The target is a PB1 domain-containing protein from Paniceae.

Target sequence: MDPNSTFLVKVKLFGNPTRKELKPVEFDKVIDCDLINFMDFIQSIVDQYPPGYLEVAHIQYYDEELKTFPEVECDKDLMSMFAKHGQTKVVLMFIQYCHHLNHMSVSVSGTIMFKTSLEA

Starting minibinder: ESPLDRLERTLMSYIVLFKDKIAELEAEQAREPSVYTAYRLKMTHRFLKSSQQGLKAVRAAKAQ

Co-folded model of the target and the binder:
Amino acid sequence: MDPNSTFLVKVKLFGNPTRKELKPVEFDKVIDCDLINFMDFIQSIVDQYPPGYLEVAHIQYYDEELKTFPEVECDKDLMSMFAKHGQTKVVLMFIQYCHHLNHMSVSVSGTIMFKTSLEA
Amino acid sequence: ESPLDRLERTLMSYIVLFKDKIAELEAEQAREPSVYTAYRLKMTHRFLKSSQQGLKAVRAAKAQ
């Protein structure tokens, strides 16, 4: 394991906020950034902590310099996250599951069709 | 109850839920500031806004 490309990713995972019974989960992942891609990373988490019906994941990390929570949506974002933490090798990551209604931009016709499909 | 009526009712309940959660989290942040609470506030505000935008769209659809 190459210490120059190995990161400790501290994950806090939040269930859908409209479901009061879901407690946040904390776990760590030791990642070699040269060997990982975004889809495999997310799949490993989803396999262990699956989202509920019609839920999607927001994946973000804490940027201490900017005091922001940038999104991670692809390999480029994941590599940017690791690059930003090259000094510390420690990343604070937040994953939030939410229902499609709270994720997507709503159009009148799209919303009506989406709701009917979900509620059936 | 029609599908639009059900969606409207659901979005209204989410708005109440998220407003209550924001108040709770703001009190928590005032007592004990943390990155964790800051993140939750950011995401809850986003979910509130999404629910409000959805409600507006549903009400516009019902008016046609």

All structures and binding changes described here are computational predictions, not laboratory measurements.

## Trial 1: Y39V+S50Q

The binder's Tyr39 lay against target Phe14, Phe69 and Phe94 and hydrogen-bonded to Gln60, while its Ser50 bonded to the backbone of target Leu101 and Asn102. The predicted effect on binding, judged against the starting design, was a large reduction. No reliable complex emerged. Valine probably could not fill the aromatic site, though Gln50 may have contributed.

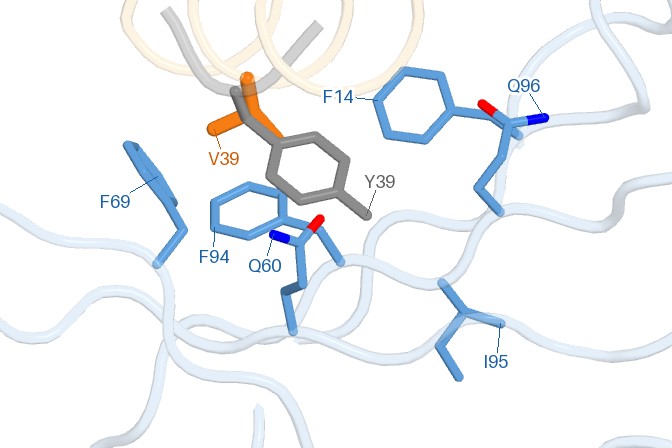
Y39V near target Phe14, Gln60, Phe69 and Phe94, with the old side chain gray, the new one orange and target residues blue. These views use one predicted model apiece and draw its polar contacts as dashes; the description keeps to bonds found in a majority of the models.

## Trial 2: L4A+L7I+M43Q

Leu4 had no lasting target contact, Leu7 touched target Leu101, and Met43 rested on target His58 and Gln96. Predicted binding went down. Ile7 met target Phe114 and Thr116 instead, and Gln43 hydrogen-bonded to target Gln60. That bond may not have repaid the lost packing.

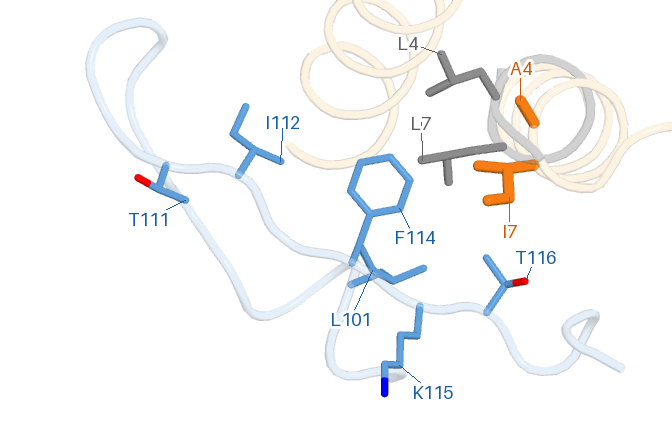
L7I and L4A with target Leu101, Phe114 and Thr116.

## Trial 3: R6T+F18L+F47Q

Arg6 stayed clear of the target. The binder's Phe18 covered target Pro17, Thr18 and Asn102, and its Phe47 met target Pro17, Gln96, Cys98 and Asn102. The variant was predicted to bind far less strongly than the working design and had no dependable placement. Removing both rings from one patch likely cost too much nonpolar surface.

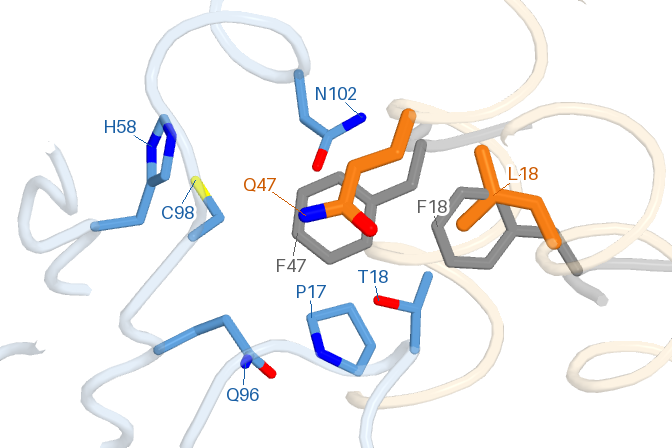
F47Q and F18L with target Pro17, Thr18, Gln96, Cys98 and Asn102.

## Trial 4: K42H

Lys42, on the binder's second helix, leaned on target Phe69. The variant was expected to associate more readily, and it became the working design. His42 kept that contact and, in later models, also hydrogen-bonded to target Gln60. A compact polar ring may suit this aromatic and amide pair better than a flexible lysine.

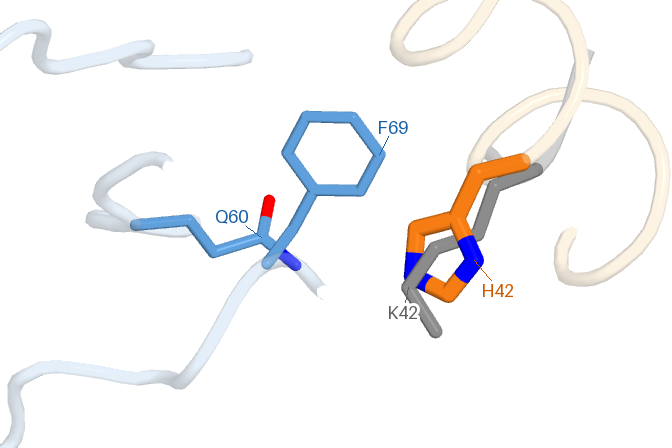
K42H beside target Gln60 and Phe69.

## Trial 5: L11Y+Y36E

Leu11 made no steady contact, while Tyr36 lay on target Lys12, Phe14 and Pro24. The pair was a predicted upgrade and was carried forward. Tyr11 reached target Leu101, and Glu36 formed a salt bridge with Lys12 while still touching Phe14, despite the like charge of target Glu26 nearby. Either mutation could have supplied the gain.

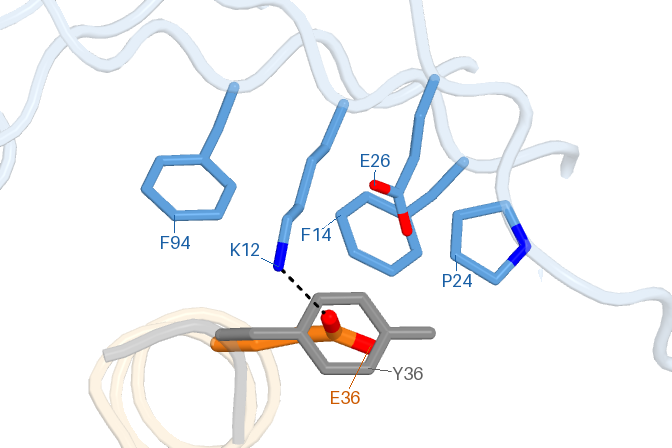
Y36E among target Lys12, Phe14, Pro24 and Glu26.

## Trial 6: R6V+Y11F+Y39I

Arg6 was away from the interface, Tyr11 touched target Leu101, and Tyr39 filled its aromatic site, now also reaching target Gln96. The modelled effect on binding was a large reduction, with no credible complex. Isoleucine, like valine, offers neither ring nor hydroxyl, making position 39 the main suspect.

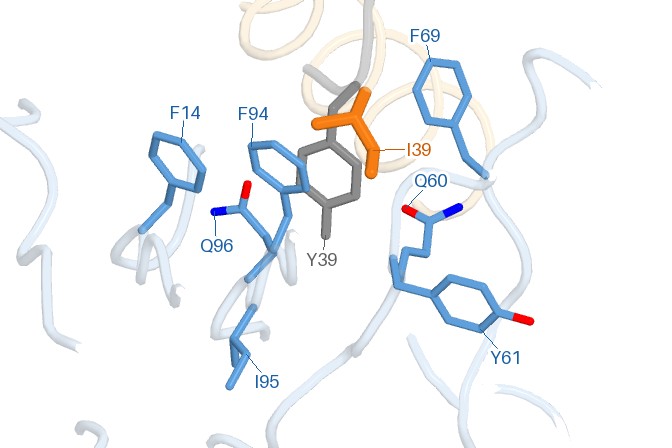
Y39I near target Phe14, Gln60, Phe69 and Phe94.

## Trial 7: F18W+A38S+S50N

The binder's Phe18 sat on target Pro17, Thr18 and Asn102, Ala38 grazed target Phe69, and Ser50 bonded to the target's Leu101 backbone. Computed binding went up, and all three mutations were kept. Trp18 and Ser38 had the same partners as before, while Asn50 preserved the bond and added target Met104. Binder Lys21 also gained a hydrogen bond to the Pro17 backbone. Fuller coverage of this region plausibly helped, though no mutation was isolated.

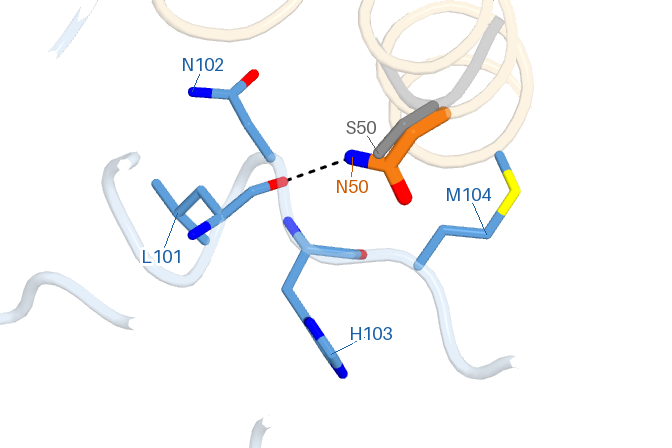
S50N beside target Leu101, Asn102 and Met104.

## Trial 8: Y39I+N50S

Tyr39 still occupied the aromatic site, and Asn50 spanned target Leu101, Asn102 and Met104. This variant was predicted to bind far more weakly than the working design and could not be placed with confidence. Serine at 50 had supported earlier complexes, so the loss of Tyr39 was the likelier cause.

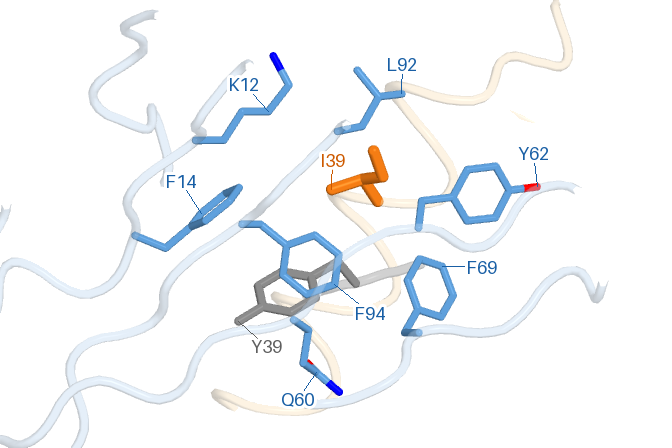
Y39I with target Phe14, Gln60, Tyr62, Phe69 and Phe94.

## Trial 9: Y39V+R46Q+N50M

Tyr39 hydrogen-bonded to target Gln60, Arg46 paired with target Glu71, and Asn50 bonded to the Leu101 backbone. The variant was expected to associate far less readily, and its position was unresolved. It gave up a ring, a charge and a polar side chain together, so the cost of losing Arg46 remained unknown.

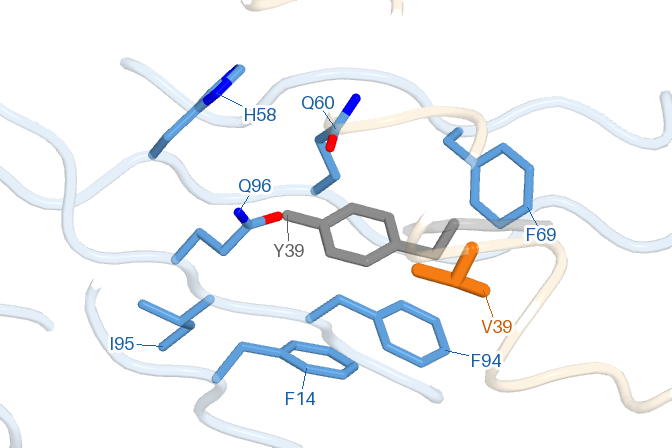
Y39V with target Phe14, Gln60, Phe69, Phe94 and Gln96.

## Trial 10: E36K+S38G+F47L

Glu36 paired with target Lys12, Ser38 brushed target Phe69, and Phe47 lay between target Pro17, Gln96, Cys98 and Asn102. The set was a large predicted downgrade. Lys36 lost the salt bridge, Leu47 no longer reached Gln96 or Cys98, and Lys21's backbone bond disappeared. Charge reversal and reduced packing probably both mattered, and glycine may have loosened the helix.

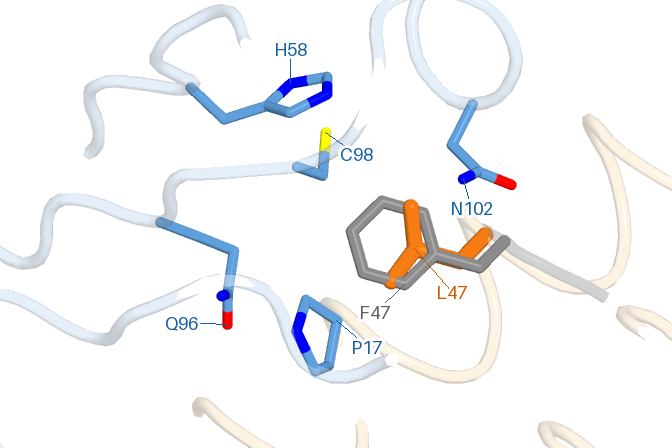
F47L near target Pro17, Gln96, Cys98 and Asn102.

## Trial 11: W18F+S38E+H42F

Trp18 covered target Pro17, Thr18 and Asn102, Ser38 skimmed target Phe69, and His42 touched Phe69 while bonding to target Gln60. The computed effect on binding was a reduction. The binder's Phe18 kept the same partners, and Glu38 and Phe42 both met Phe69, but Phe42 could not bond to Gln60. The backbone bonds from Lys21 and Asn50 also vanished, suggesting that packing alone was insufficient.

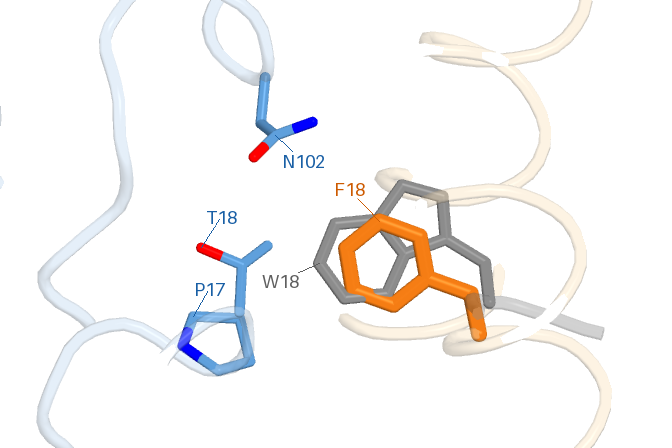
W18F against target Pro17, Thr18 and Asn102.

## Trial 12: M43Y

Met43 nestled against target His58 and Gln96. Predicted binding fell sharply. Tyr43 kept both partners and even hydrogen-bonded to His58, but binder Tyr39 lost touch with Gln96. The rigid ring may have crowded a space that flexible methionine fitted.

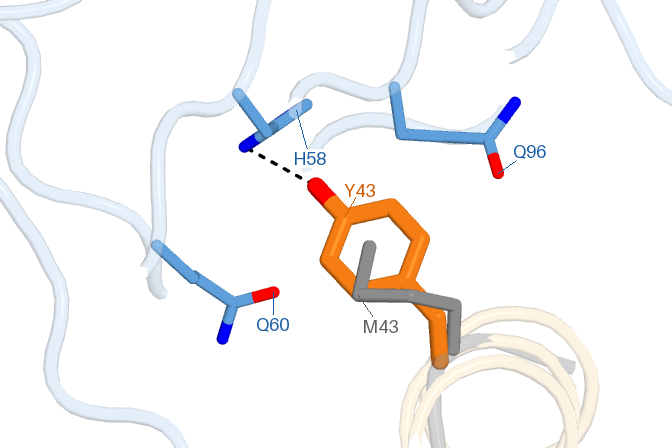
M43Y beside target His58, Gln60 and Gln96.

## Trial 13: Y11E

Tyr11, on the first helix, now only grazed target Leu101. The variant was modelled as binding less strongly than the working design. Glu11 found no partner, and binder Leu7, Tyr14 and Lys21 lost contacts with target Leu101, Asn102 and Pro17, respectively. Tyrosine may therefore help seat this helix despite touching little itself.

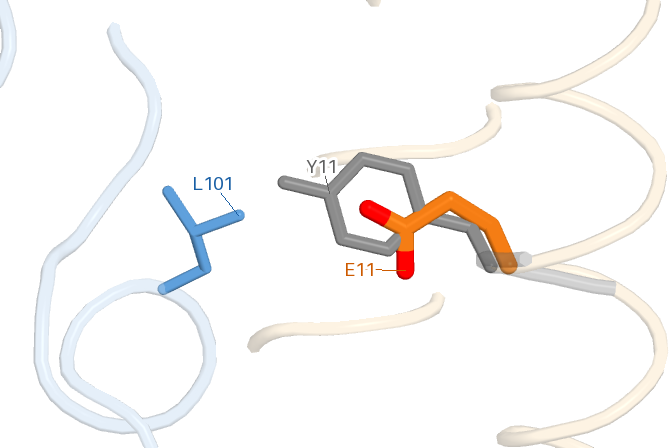
Y11E near target Leu101.

## Trial 14: S38F

Ser38 made only glancing contact with target Phe69. The variant was expected to associate about as readily as the working design, and it was not adopted. Phe38 spread over target Tyr62, Lys67 and Phe69, and binder Val35 gained target Leu92, while Tyr39 lost Gln96. The added surface at this edge apparently brought no net benefit.

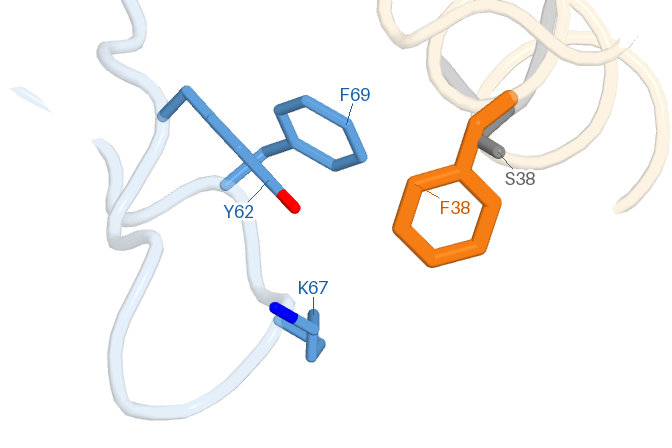
S38F with target Tyr62, Lys67 and Phe69.

## Trial 15: Y14T+V35I

The binder's Tyr14 rested on target Thr18 and Asn102, and its Val35 on target Tyr62, Phe69 and Phe94. The pair was a predicted downgrade. Ile35 added target Leu92, but Thr14 scarcely reached Asn102, and Lys21 lost its backbone bond. Shortening residue 14 seemed the likelier cause.

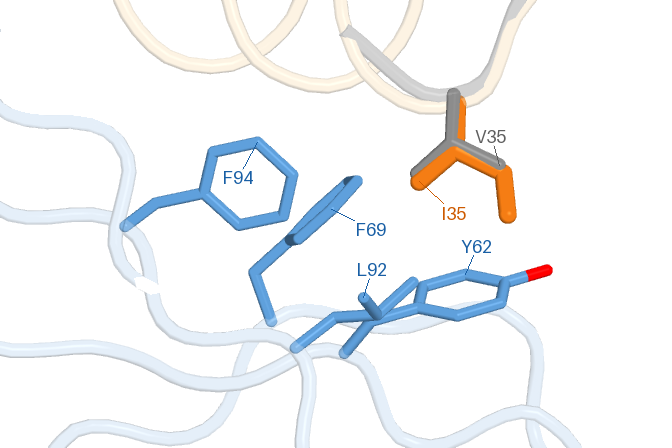
V35I among target Tyr62, Phe69, Leu92 and Phe94.

## Trial 16: K21G+Y39N+F47Y

Binder Lys21 bonded to the target's Pro17 backbone and paired with its Glu21, while Tyr39 and Phe47 filled their usual sites. The predicted effect on binding was a reduction. The binder shifted: Gly21 lost both interactions, Tyr47 traded target Pro17 for His58, and Asn39 left target Phe14 and Gln96. Asn39 still bonded to target Gln60, which may explain why a complex persisted here but not with valine or isoleucine.

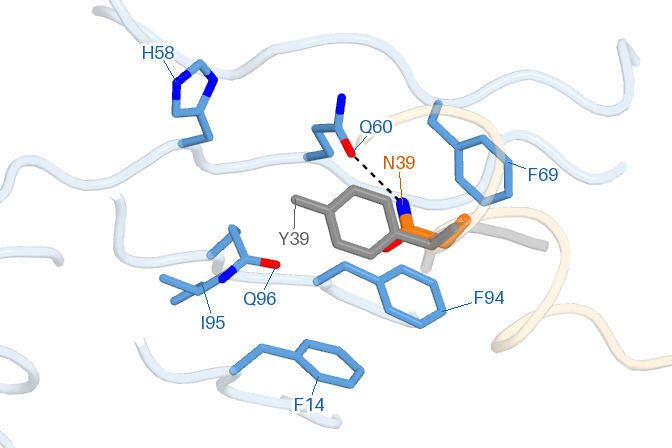
Y39N near target Phe14, Gln60, Phe69 and Phe94.

## Trial 17: Y14T+N50V

Binder Tyr14 touched target Thr18 and Asn102, and Asn50 held the Leu101 backbone while contacting Asn102 and Met104. Modelled binding went down. Thr14 again fell short, and Val50 kept only Asn102. Both mutations removed contacts, so they may have shared the cost.

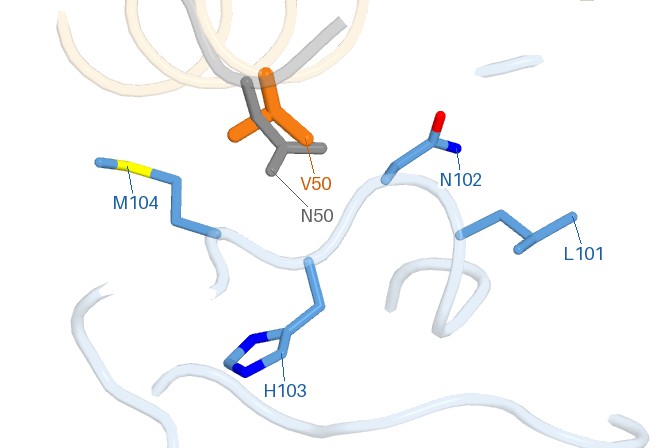
N50V beside target Leu101, Asn102 and Met104.

## Trial 18: N50Y

Asn50 hydrogen-bonded to the target's Leu101 backbone and touched Asn102 and Met104. The variant was predicted to bind less strongly than the working design. Tyr50 lay on target His103 and Met104, giving up the bond and Asn102. This suggested that the site prefers a short hydrogen-bond donor to a large ring.

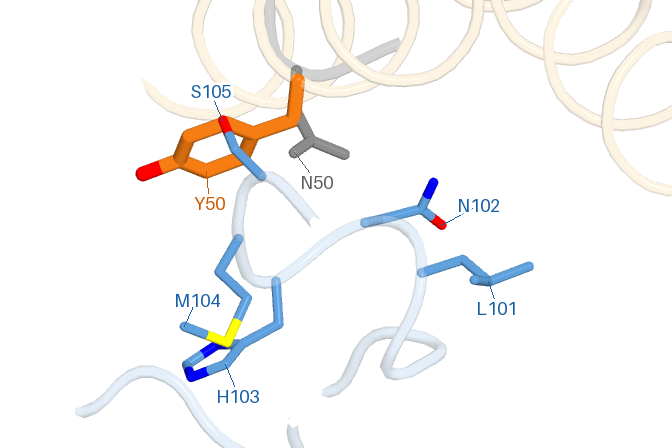
N50Y with target Leu101, Asn102, His103 and Met104.

## The resulting design

The best design came from trial 7 and carried L11Y+F18W+Y36E+A38S+K42H+S50N. It was predicted to bind far better than the start, with a confidently modelled interface.

Final sequence: ESPLDRLERTYMSYIVLWKDKIAELEAEQAREPSVETSYRLHMTHRFLKNSQQGLKAVRAAKAQ

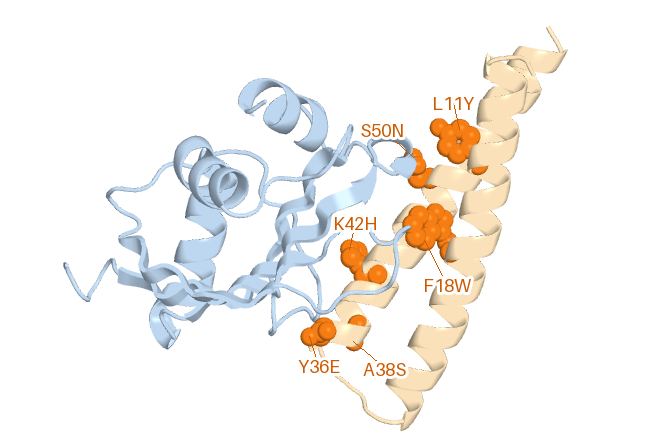
The final complex, with the target pale blue, the binder pale orange and side chains that differ from the start as orange spheres.

## What the target wants

The predictions favor a second helix built around Tyr39, with its ring among target Phe14, Phe69 and Phe94 and a hydrogen bond to Gln60. Every variant replacing it fared worse, although each carried other mutations. On the same helix, they favor His42 by target Phe69 and Gln60, flexible Met43 on His58 and Gln96, Phe47 between Pro17 and Cys98, and a short donor such as Asn50 at the Leu101 backbone. Binder Glu36 and Arg46 complement target Lys12 and Glu71, though neither was tested alone.

On the first helix, the models favor aromatic side chains at 11, 14 and 18, facing target Leu101, Asn102, Thr18 and Pro17, with Lys21 reaching the target's Pro17 backbone and Glu21.

The clearest things to avoid are tyrosine at 43 or 50 and glutamate at 11. Combined mutations also argue against valine or isoleucine at 39, smaller residues at 14 or 47, and lysine at 36. Phenylalanine at 38 was tolerated but brought no predicted gain.